# Minibinder design against RNA polymerase subunit sigma-24

The target is RNA polymerase subunit sigma-24 from Candidatus Aeolococcus gillhamiae.

Target sequence: MSPVLAHPVPMVDHLEFEAVYRAHGPAVYRFCLTQLREPTLAEDAAADVFAAALRAWHRVDHGAGVKLWLFGIARNVVADHYRAVRRRERLQQLLNRGHRTSARPDPELAVELRDDVRRVGEVIATLRRRDQVLLGLRVASDLSHSDIARVMGMSEESVRVAIHRAVKKIRTKLESHDEQ

Starting binder: MLKKKLKKLKEILKDKKNVLVAFVYLENIFRDFEEKFSGFEPNEEQKKILKELKKAFKIIKKFFKSLV

Predicted structure:
């Protein structure tokens, strides 16, 4: 052991931040998109995730998993952005604009697709916020259930049950539409 | 613009892990399509876009049903 290494030790197993961005940027964006449901908002949130990650980069113990650390940041950033989305939706509701009532005559193909998309979107929106986050992590990343549990501060069993329940709710809604 | 988004949706659908992302992409493409629809009968290009979106939704639905 060399005390001369009390000098700044080169970060020999460091992941360059640029490499982390390249490796995980798409997954972070996809997670943000599952939560915010708007490509532009998801791009803004993803940028904020990596800005926050860069500010904290020198404090990271990369041996514990850069990916878990990054998605912990992503969860927090998305929570802030999600509140902004919710505020905008409440304002739209208060304004009571007639945008929904300006429907034009539509072909049958468009009407059918609109109903399909609306029903799935409504089911996703009625999930508990935590379940929306769990489902997003499940489908947007390669995190194991135990990794998701660490990110969320939950037991692995609770994560597995909640994800299964969320998926089943979506499936049930899709099946009831087919029976219409 | 819609054609580029459709191409990206098809690429996203190559991996069933992307099902939720694909759904959100489809949702946004369809909203853009509706905003551009004038209320007259769709032209041939618009009919093709609708058919592509319906195909994509069938794949998405199949992926959701297989997420056991």
């Amino acid at each position: 052991m060399s005390p001369v290494l009390a000098h700044p030790v080169p970060m020999v197993d460091h992941l360059e931040f640029e490499a982390v961005y390249r490796a995980h940027g798409p997954a972070v964006y996809r997670f943000c998109l599952t939560q915010l449901r708007e490509p532009t908002l998801a791009e803004d949130a993803a940028a904020d995730v990596f800005a926050a990650a860069l500010r904290a980069w020198h404090r990271v113990d990369h041996g514990a998993g850069v990916k878990l650390w990054l998605f912990g940041i992503a969860r927090n950033v998305v929570a802030d952005h999600y509140r902004a989305v919710r505020r905008r939706e409440r304002l739209q509701q208060l304004l009571n604009r007639g945008h929904r009532t300006s429907a034009r005559p539509d072909p049958e193909l468009a009407v059918e697709l609109r109903d399909d998309v609306r029903r799935v979107g409504e089911v996703i929106a009625t999930l508990r916020r935590r379940d929306q986050v769990l489902l997003g992590l499940r489908v947007a990343s390669d995190l194991s259930h135990s990794d998701i549990a660490r990110v969320m501060g939950m037991s692995e069993e609770s994560v597995r049950v909640a994800i299964h329940r969320a998926v089943k709710k979506i499936r049930t809604k899709l099946e009831s539409h087919d029976e219409q | 613009m819609l054609k580029k988004k459709l191409k990206k949706l098809k690429e996203i659908l190559k991996d069933k892990k992307n099902v939720l992302v694909a759904f959100v992409y489809l949702e946004n493409i369809f909203r853009d399509f509706e905003e551009k629809f004038s209320g007259f009968e769709p032209n041939e290009e618009q009919k093709k876009i609708l058919k592509e979106l319906k195909k994509a939704f069938k794949i998405i639905k199949k992926f959701f049903k297989s997420l056991v």

Every structure and outcome here comes from prediction, and none has been measured.

## Candidate 1

The binder takes two substitutions, L to W at position 53 and F to D at position 64, and ranks far worse than the starting design. Both original residues belong to binder helix 3, with L53 against the target's L113 and F64 against its I170 and L174. The variant cannot be placed reliably, so its contacts are unknown. Crowding by tryptophan or a carboxylate among hydrophobic residues could each be responsible. The starting design remains the current lead.

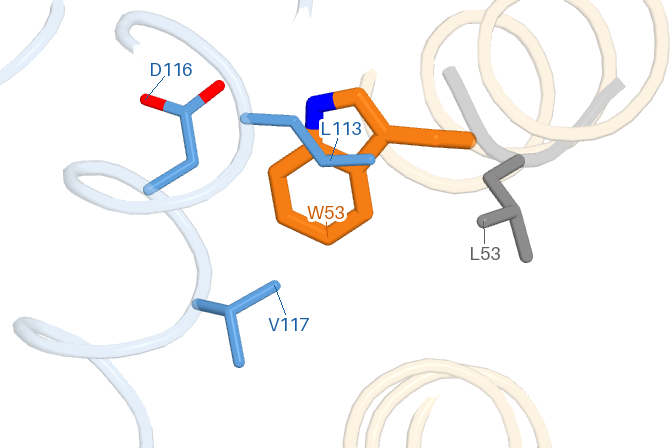
L to W at position 53, overlaid on the earlier pose near target L113, D116 and V117, with the old side chain gray, the new one orange and target residues blue. Each close-up shows one of several predicted models, with close polar atoms joined by dashes; the description keeps to bonds found in a majority of the models.

## Candidate 2

Changing E to Y at position 35, G to W at position 39 and L to A at position 53 makes the modelled interaction much weaker. Position 35 has no consistent partner either way, while the loop's new W39 reaches the target's A110 and R114. A53, however, only grazes target L113, and binder K54 loses its salt bridge to target E112. The added loop packing probably cannot make up for a looser helix 3.

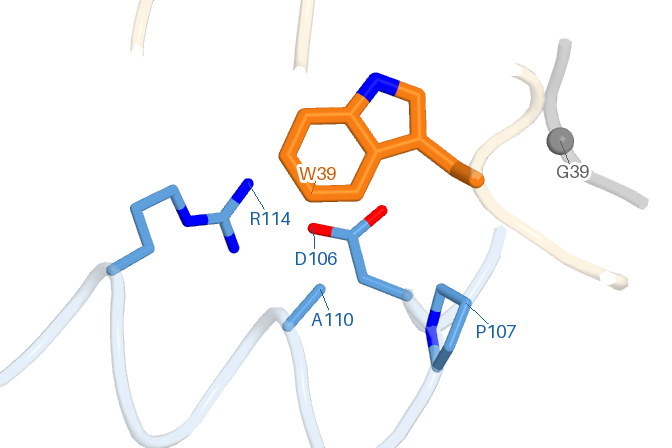
G to W at position 39, with the old binder overlaid on the new pose, beside target D106, P107, A110 and R114.

## Candidate 3

With F to Y at position 37 and S to E at position 66, the ranking hardly moves. F37, in binder helix 2, rests on the target's loop residue P107. Y37 gives up that contact, and neither residue at 66 engages the target steadily. The ring's contact with proline appears dispensable, and the current lead stays.

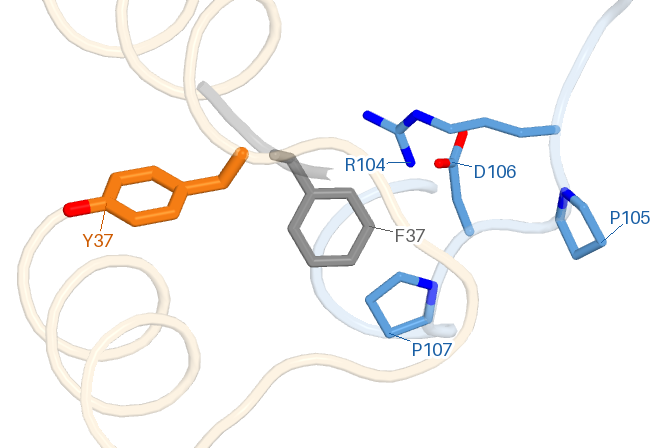
F to Y at position 37, beside target R104, P105, D106 and P107.

## Candidate 4

This candidate combines K to N at position 17, E to Y at position 27 and F to W at position 64, and is inferior by the score. Two salt bridges disappear, from the binder's loop residue K17 to target D142 and from helix 2 residue E27 to target R37. W64 extends its packing to the target's V167 and R171 and hydrogen-bonds to the V167 backbone. Either the lost charge pairs outweigh that gain or the larger ring is itself a burden.

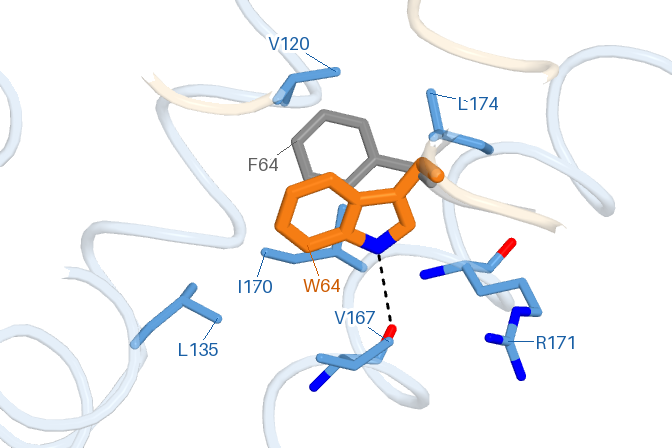
F to W at position 64, among target V120, L135, V167, I170, R171 and L174.

## Candidate 5

The design ranks worse after L to G at position 26 and E to Y at position 34, both in binder helix 2. L26 only brushes target V117, so little direct contact is lost, but glycine may destabilize the helix. Y34 exchanges packing and a salt bridge with target R114 for packing and a hydrogen bond with target D106. Binder F57 also slips off the target's D116 and V120, suggesting a wider shift.

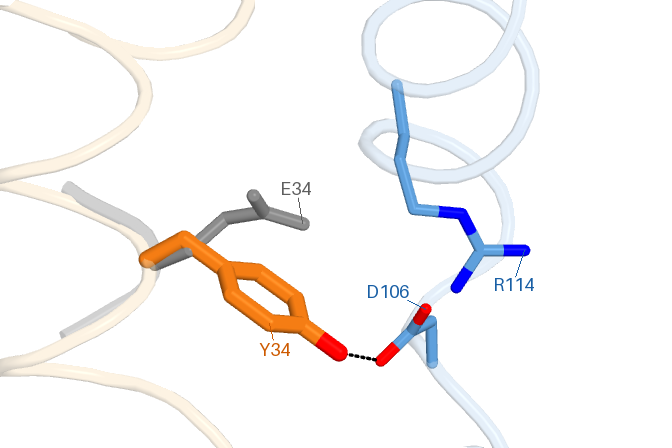
E to Y at position 34, with target D106 and R114.

## Candidate 6

Substituting K to E at position 17, E to S at position 27 and R to Y at position 31 weakens the modelled interaction. The reversed charge at 17 finds a new partner, target R138 in place of D142. S27 loses the salt bridge to target R37, and Y31 leaves target E38 to lie against V117. Giving up both charge pairs on binder helix 2 is a plausible cost, though neither change is tested alone.

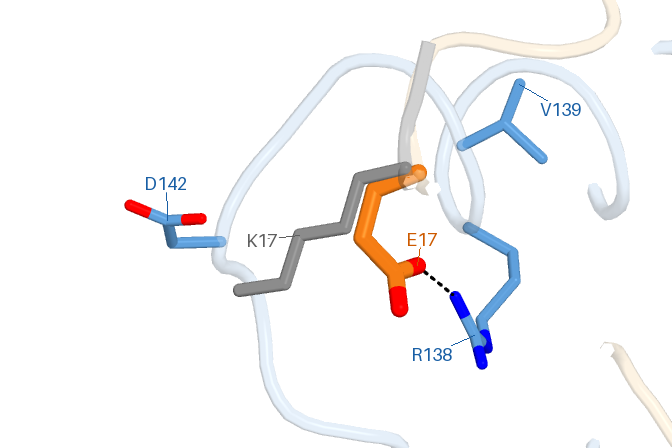
K to E at position 17, near target R138, V139 and D142.

## Candidate 7

Here the substitutions are N to L at position 28, R to T at position 31 and K to Y at position 61, and the result is far inferior by the score. In the current lead, N28 hydrogen-bonds to the backbone of target R37, R31 pairs with target E38, and K61 pairs with target D178. Leucine cannot make that side-chain hydrogen bond, and neither threonine nor tyrosine supplies a positive charge. No dependable pose emerges to show which loss matters most.

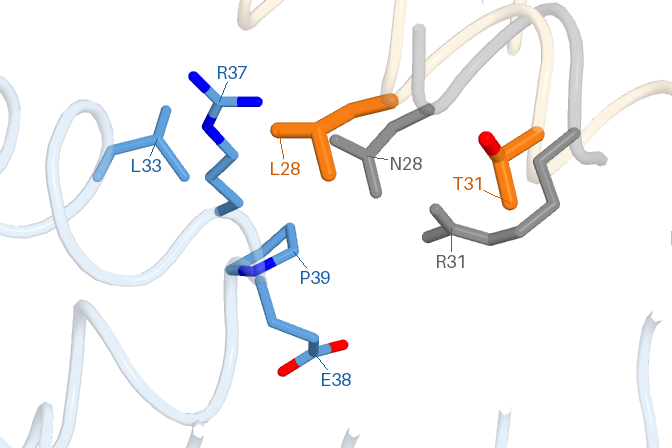
N to L at position 28 and R to T at position 31, with target L33, R37, E38 and P39.

## Candidate 8

Replacing E with N at position 34 and K with R at position 51 leaves the modelled interaction essentially unchanged. N34 abandons the salt bridge to target R114, while binder S38 gains a hydrogen bond to target R104. Position 51, in helix 3, is peripheral in both forms. The R114 charge pair therefore looks replaceable, but the current lead is kept.

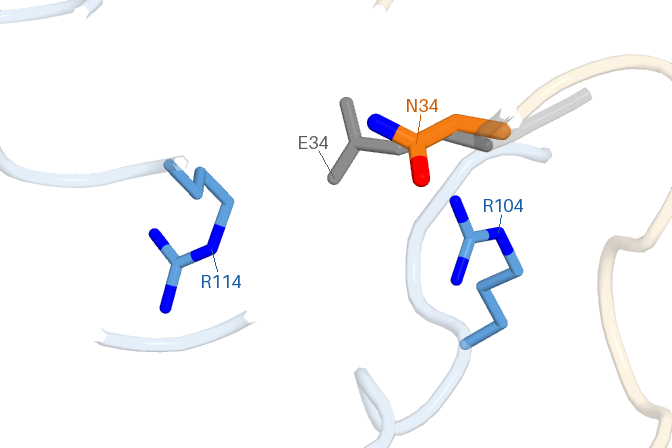
E to N at position 34, with target R104 and R114.

## Candidate 9

V to G at position 21 together with F to R at position 23 ranks worse. Both lie in binder helix 2, where G21 loses the valine's packing on target R30. F23 covers a nonpolar patch formed by the target's V117, V120, G121 and I124, of which R23 retains only V120 and I124. A flexible, charged chain is probably a poor match for this surface, and glycine may also loosen the helix.

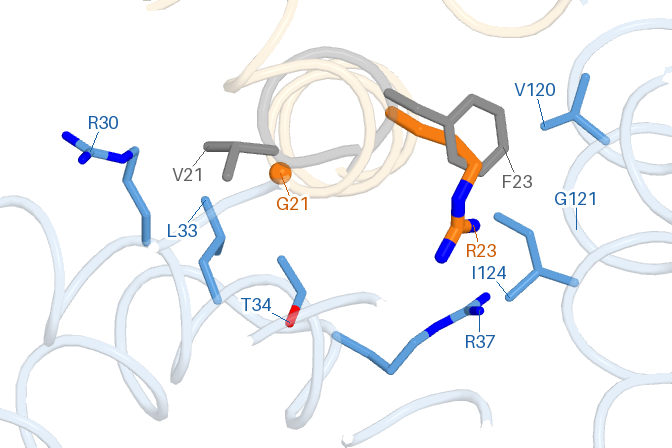
F to R at position 23 and V to G at position 21, with target R30, L33, T34, R37, V120, G121 and I124.

## Candidate 10

With V to A at position 24 and F to L at position 64, the modelled interaction gets stronger. A24 still meets the target's L33 and R37 from helix 2. L64 keeps target L174 but releases I170, and neighbouring binder K65 gains packing on target E175. The contacts alone do not explain the improvement, although smaller side chains may seat more easily, and alanine favors a helix. Both substitutions carry forward in the new current lead.

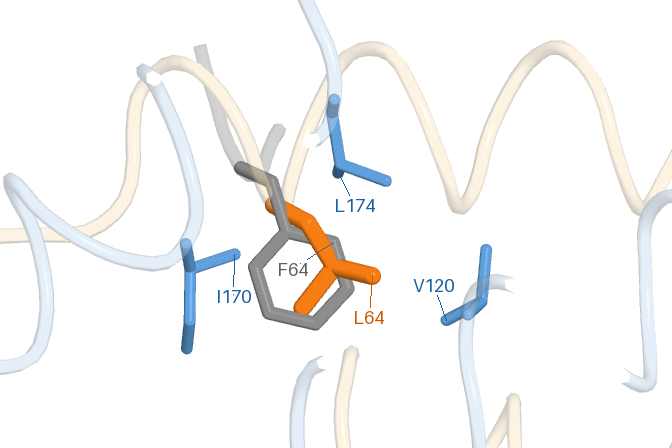
F to L at position 64, with target V120, I170 and L174.

## Candidate 11

Introducing F to H at position 23 and K to M at position 51 ranks far worse than the current lead. H23 hydrogen-bonds to target R37 and the V117 backbone, but its packing shrinks to V120 alone. M51 adds packing on target L109. The likeliest reading is that polar bonds do not repay the loss of phenylalanine's hydrophobic cover.

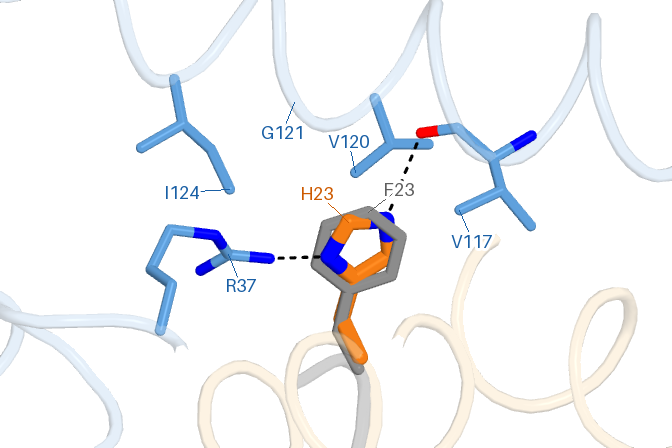
F to H at position 23, with target R37, V117, V120, G121 and I124.

## Candidate 12

The modelled interaction weakens sharply with E to W at position 27, P to I at position 42 and K to F at position 65. W27 lies on the target's R37 and V117 without the salt bridge, and the loop's I42 meets target P107 just as proline does. In helix 3, F65 keeps contact with target L174 and E175 but cannot pair with D178, while binder L64 loses L174. Aromatic packing seems a poor exchange for these charge pairs.

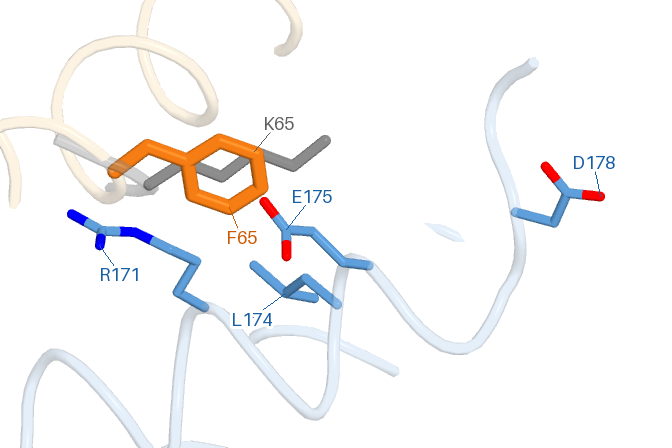
K to F at position 65, with target R171, L174, E175 and D178.

## Candidate 13

Two matching substitutions, F to Y at position 23 and F to Y at position 30, prove far inferior by the score. Y23 covers the same patch and adds hydrogen bonds to the backbone of target V117 and G121. Y30 stays on target L113 and R114, though binder E34 loses its packing on R114. So large a drop is not evident from these contacts. The cost of burying a hydroxyl is one possibility.

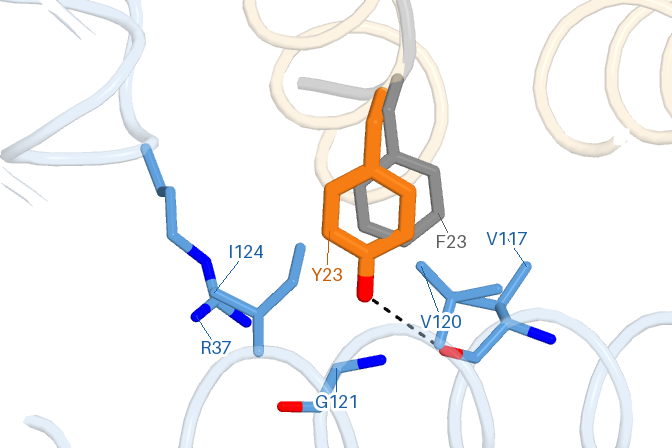
F to Y at position 23, with target R37, V117, V120, G121 and I124.

## Candidate 14

E to Q at position 27 and N to D at position 28 yield about the same ranking. Q27 still leans on target R37 without a salt bridge. D28 keeps target P39 but drops the hydrogen bond that N28 makes to target E38 in the current lead. Neither bond appears essential when polar residues of similar shape take over. The pair is not carried forward.

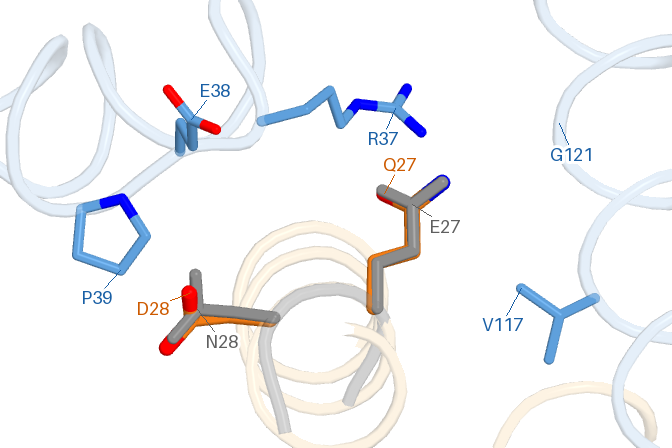
N to D at position 28 and E to Q at position 27, with target R37, E38, P39, V117 and G121.

## Candidate 15

Changing F to W at position 23 and K to W at position 65 makes the modelled interaction far weaker. W23 keeps the target's V117, V120 and I124 but loses G121. W65 retains only target R171, giving up L174, E175 and the D178 salt bridge. Binder F57 and L64 also lose packing, as though the bulky rings displace helix 3.

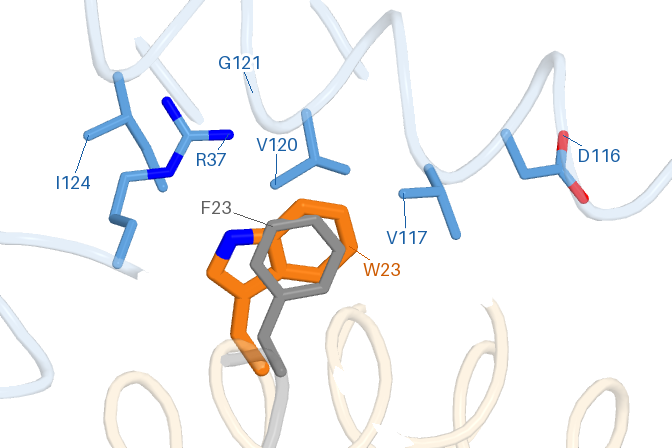
F to W at position 23, with target R37, D116, V117, V120, G121 and I124.

## Candidate 16

The candidate with E to A at position 34 and K to G at position 65 ranks worse. A34 escapes an unfavorable approach to the like-charged target D106, but also loses R114. G65 preserves only the backbone hydrogen bond to target R171. Since candidate 8 tolerates losing R114, the missing lysine is the likelier cause, in keeping with the aromatic replacements at 65.

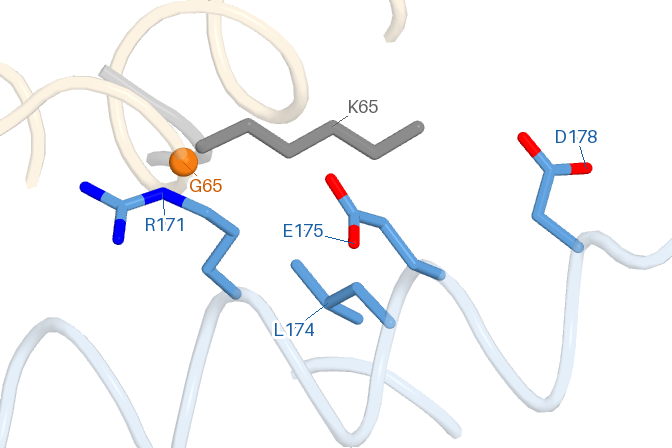
K to G at position 65, with target R171, L174, E175 and D178.

## Candidate 17

Combining F to S at position 30, E to Q at position 34 and L to M at position 67 is superior by the score. S30 makes only glancing contact where phenylalanine rested on target L113 and R114. Q34 keeps the R114 packing without placing a negative charge near target D106. In the terminal loop, M67 holds target V167 and releases V139.

Elsewhere, binder L26 and E27 settle onto target V117, and the backbone of binder V68 hydrogen-bonds to target R138. Less bulk and less repulsion may let helix 2 sit better, but no single substitution can be credited. All three are kept.

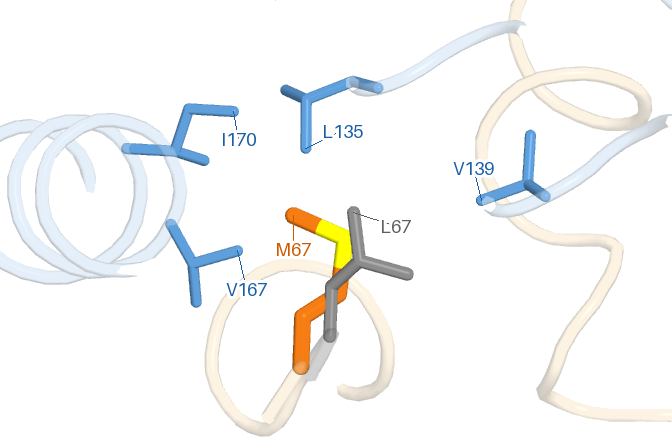
L to M at position 67, with target L135, V139, V167 and I170.

## The final design

Candidate 17 is the best overall and ranks far better than the start, with a confidently predicted interface. It carries A24, S30, Q34, L64 and M67.

Final sequence: MLKKKLKKLKEILKDKKNVLVAFAYLENISRDFQEKFSGFEPNEEQKKILKELKKAFKIIKKFLKSMV

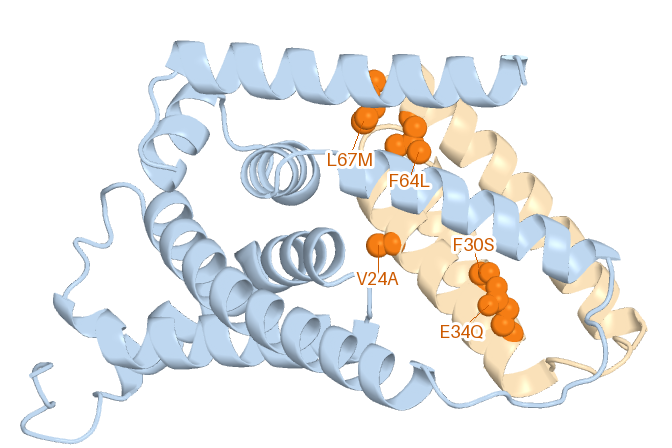
The final complex, with the target pale blue, the binder pale orange and side chains that differ from the start as orange spheres.

## What the target wants

The predictions favor a hydrophobic strip along binder helices 2 and 3, flanked by complementary charges. Phenylalanine is preferred at binder position 23, over the target's V117, V120, G121 and I124. Every candidate that puts R, H, Y or W there ranks worse, though each carries another substitution. Binder L20, L50, L53 and F57 continue the nonpolar surface, with L53 on target L113.

Lysine is favored at binder position 65, where it combines packing on target L174 and E175 with a salt bridge to D178. Binder K17, K54 and K61 also meet acidic partners, the target's D142, E112 and D178. Beside target R37, binder position 27 suits glutamate or glutamine, and position 28 suits asparagine or aspartate.

Elsewhere, the best-ranked combination uses modest side chains: alanine at 24, serine at 30, neutral glutamine at 34, leucine at 64 and methionine at 67. The predictions discourage adding bulky aromatics at the interface, putting glycine into the helices, introducing polar groups at 23 and removing several charge pairs at once.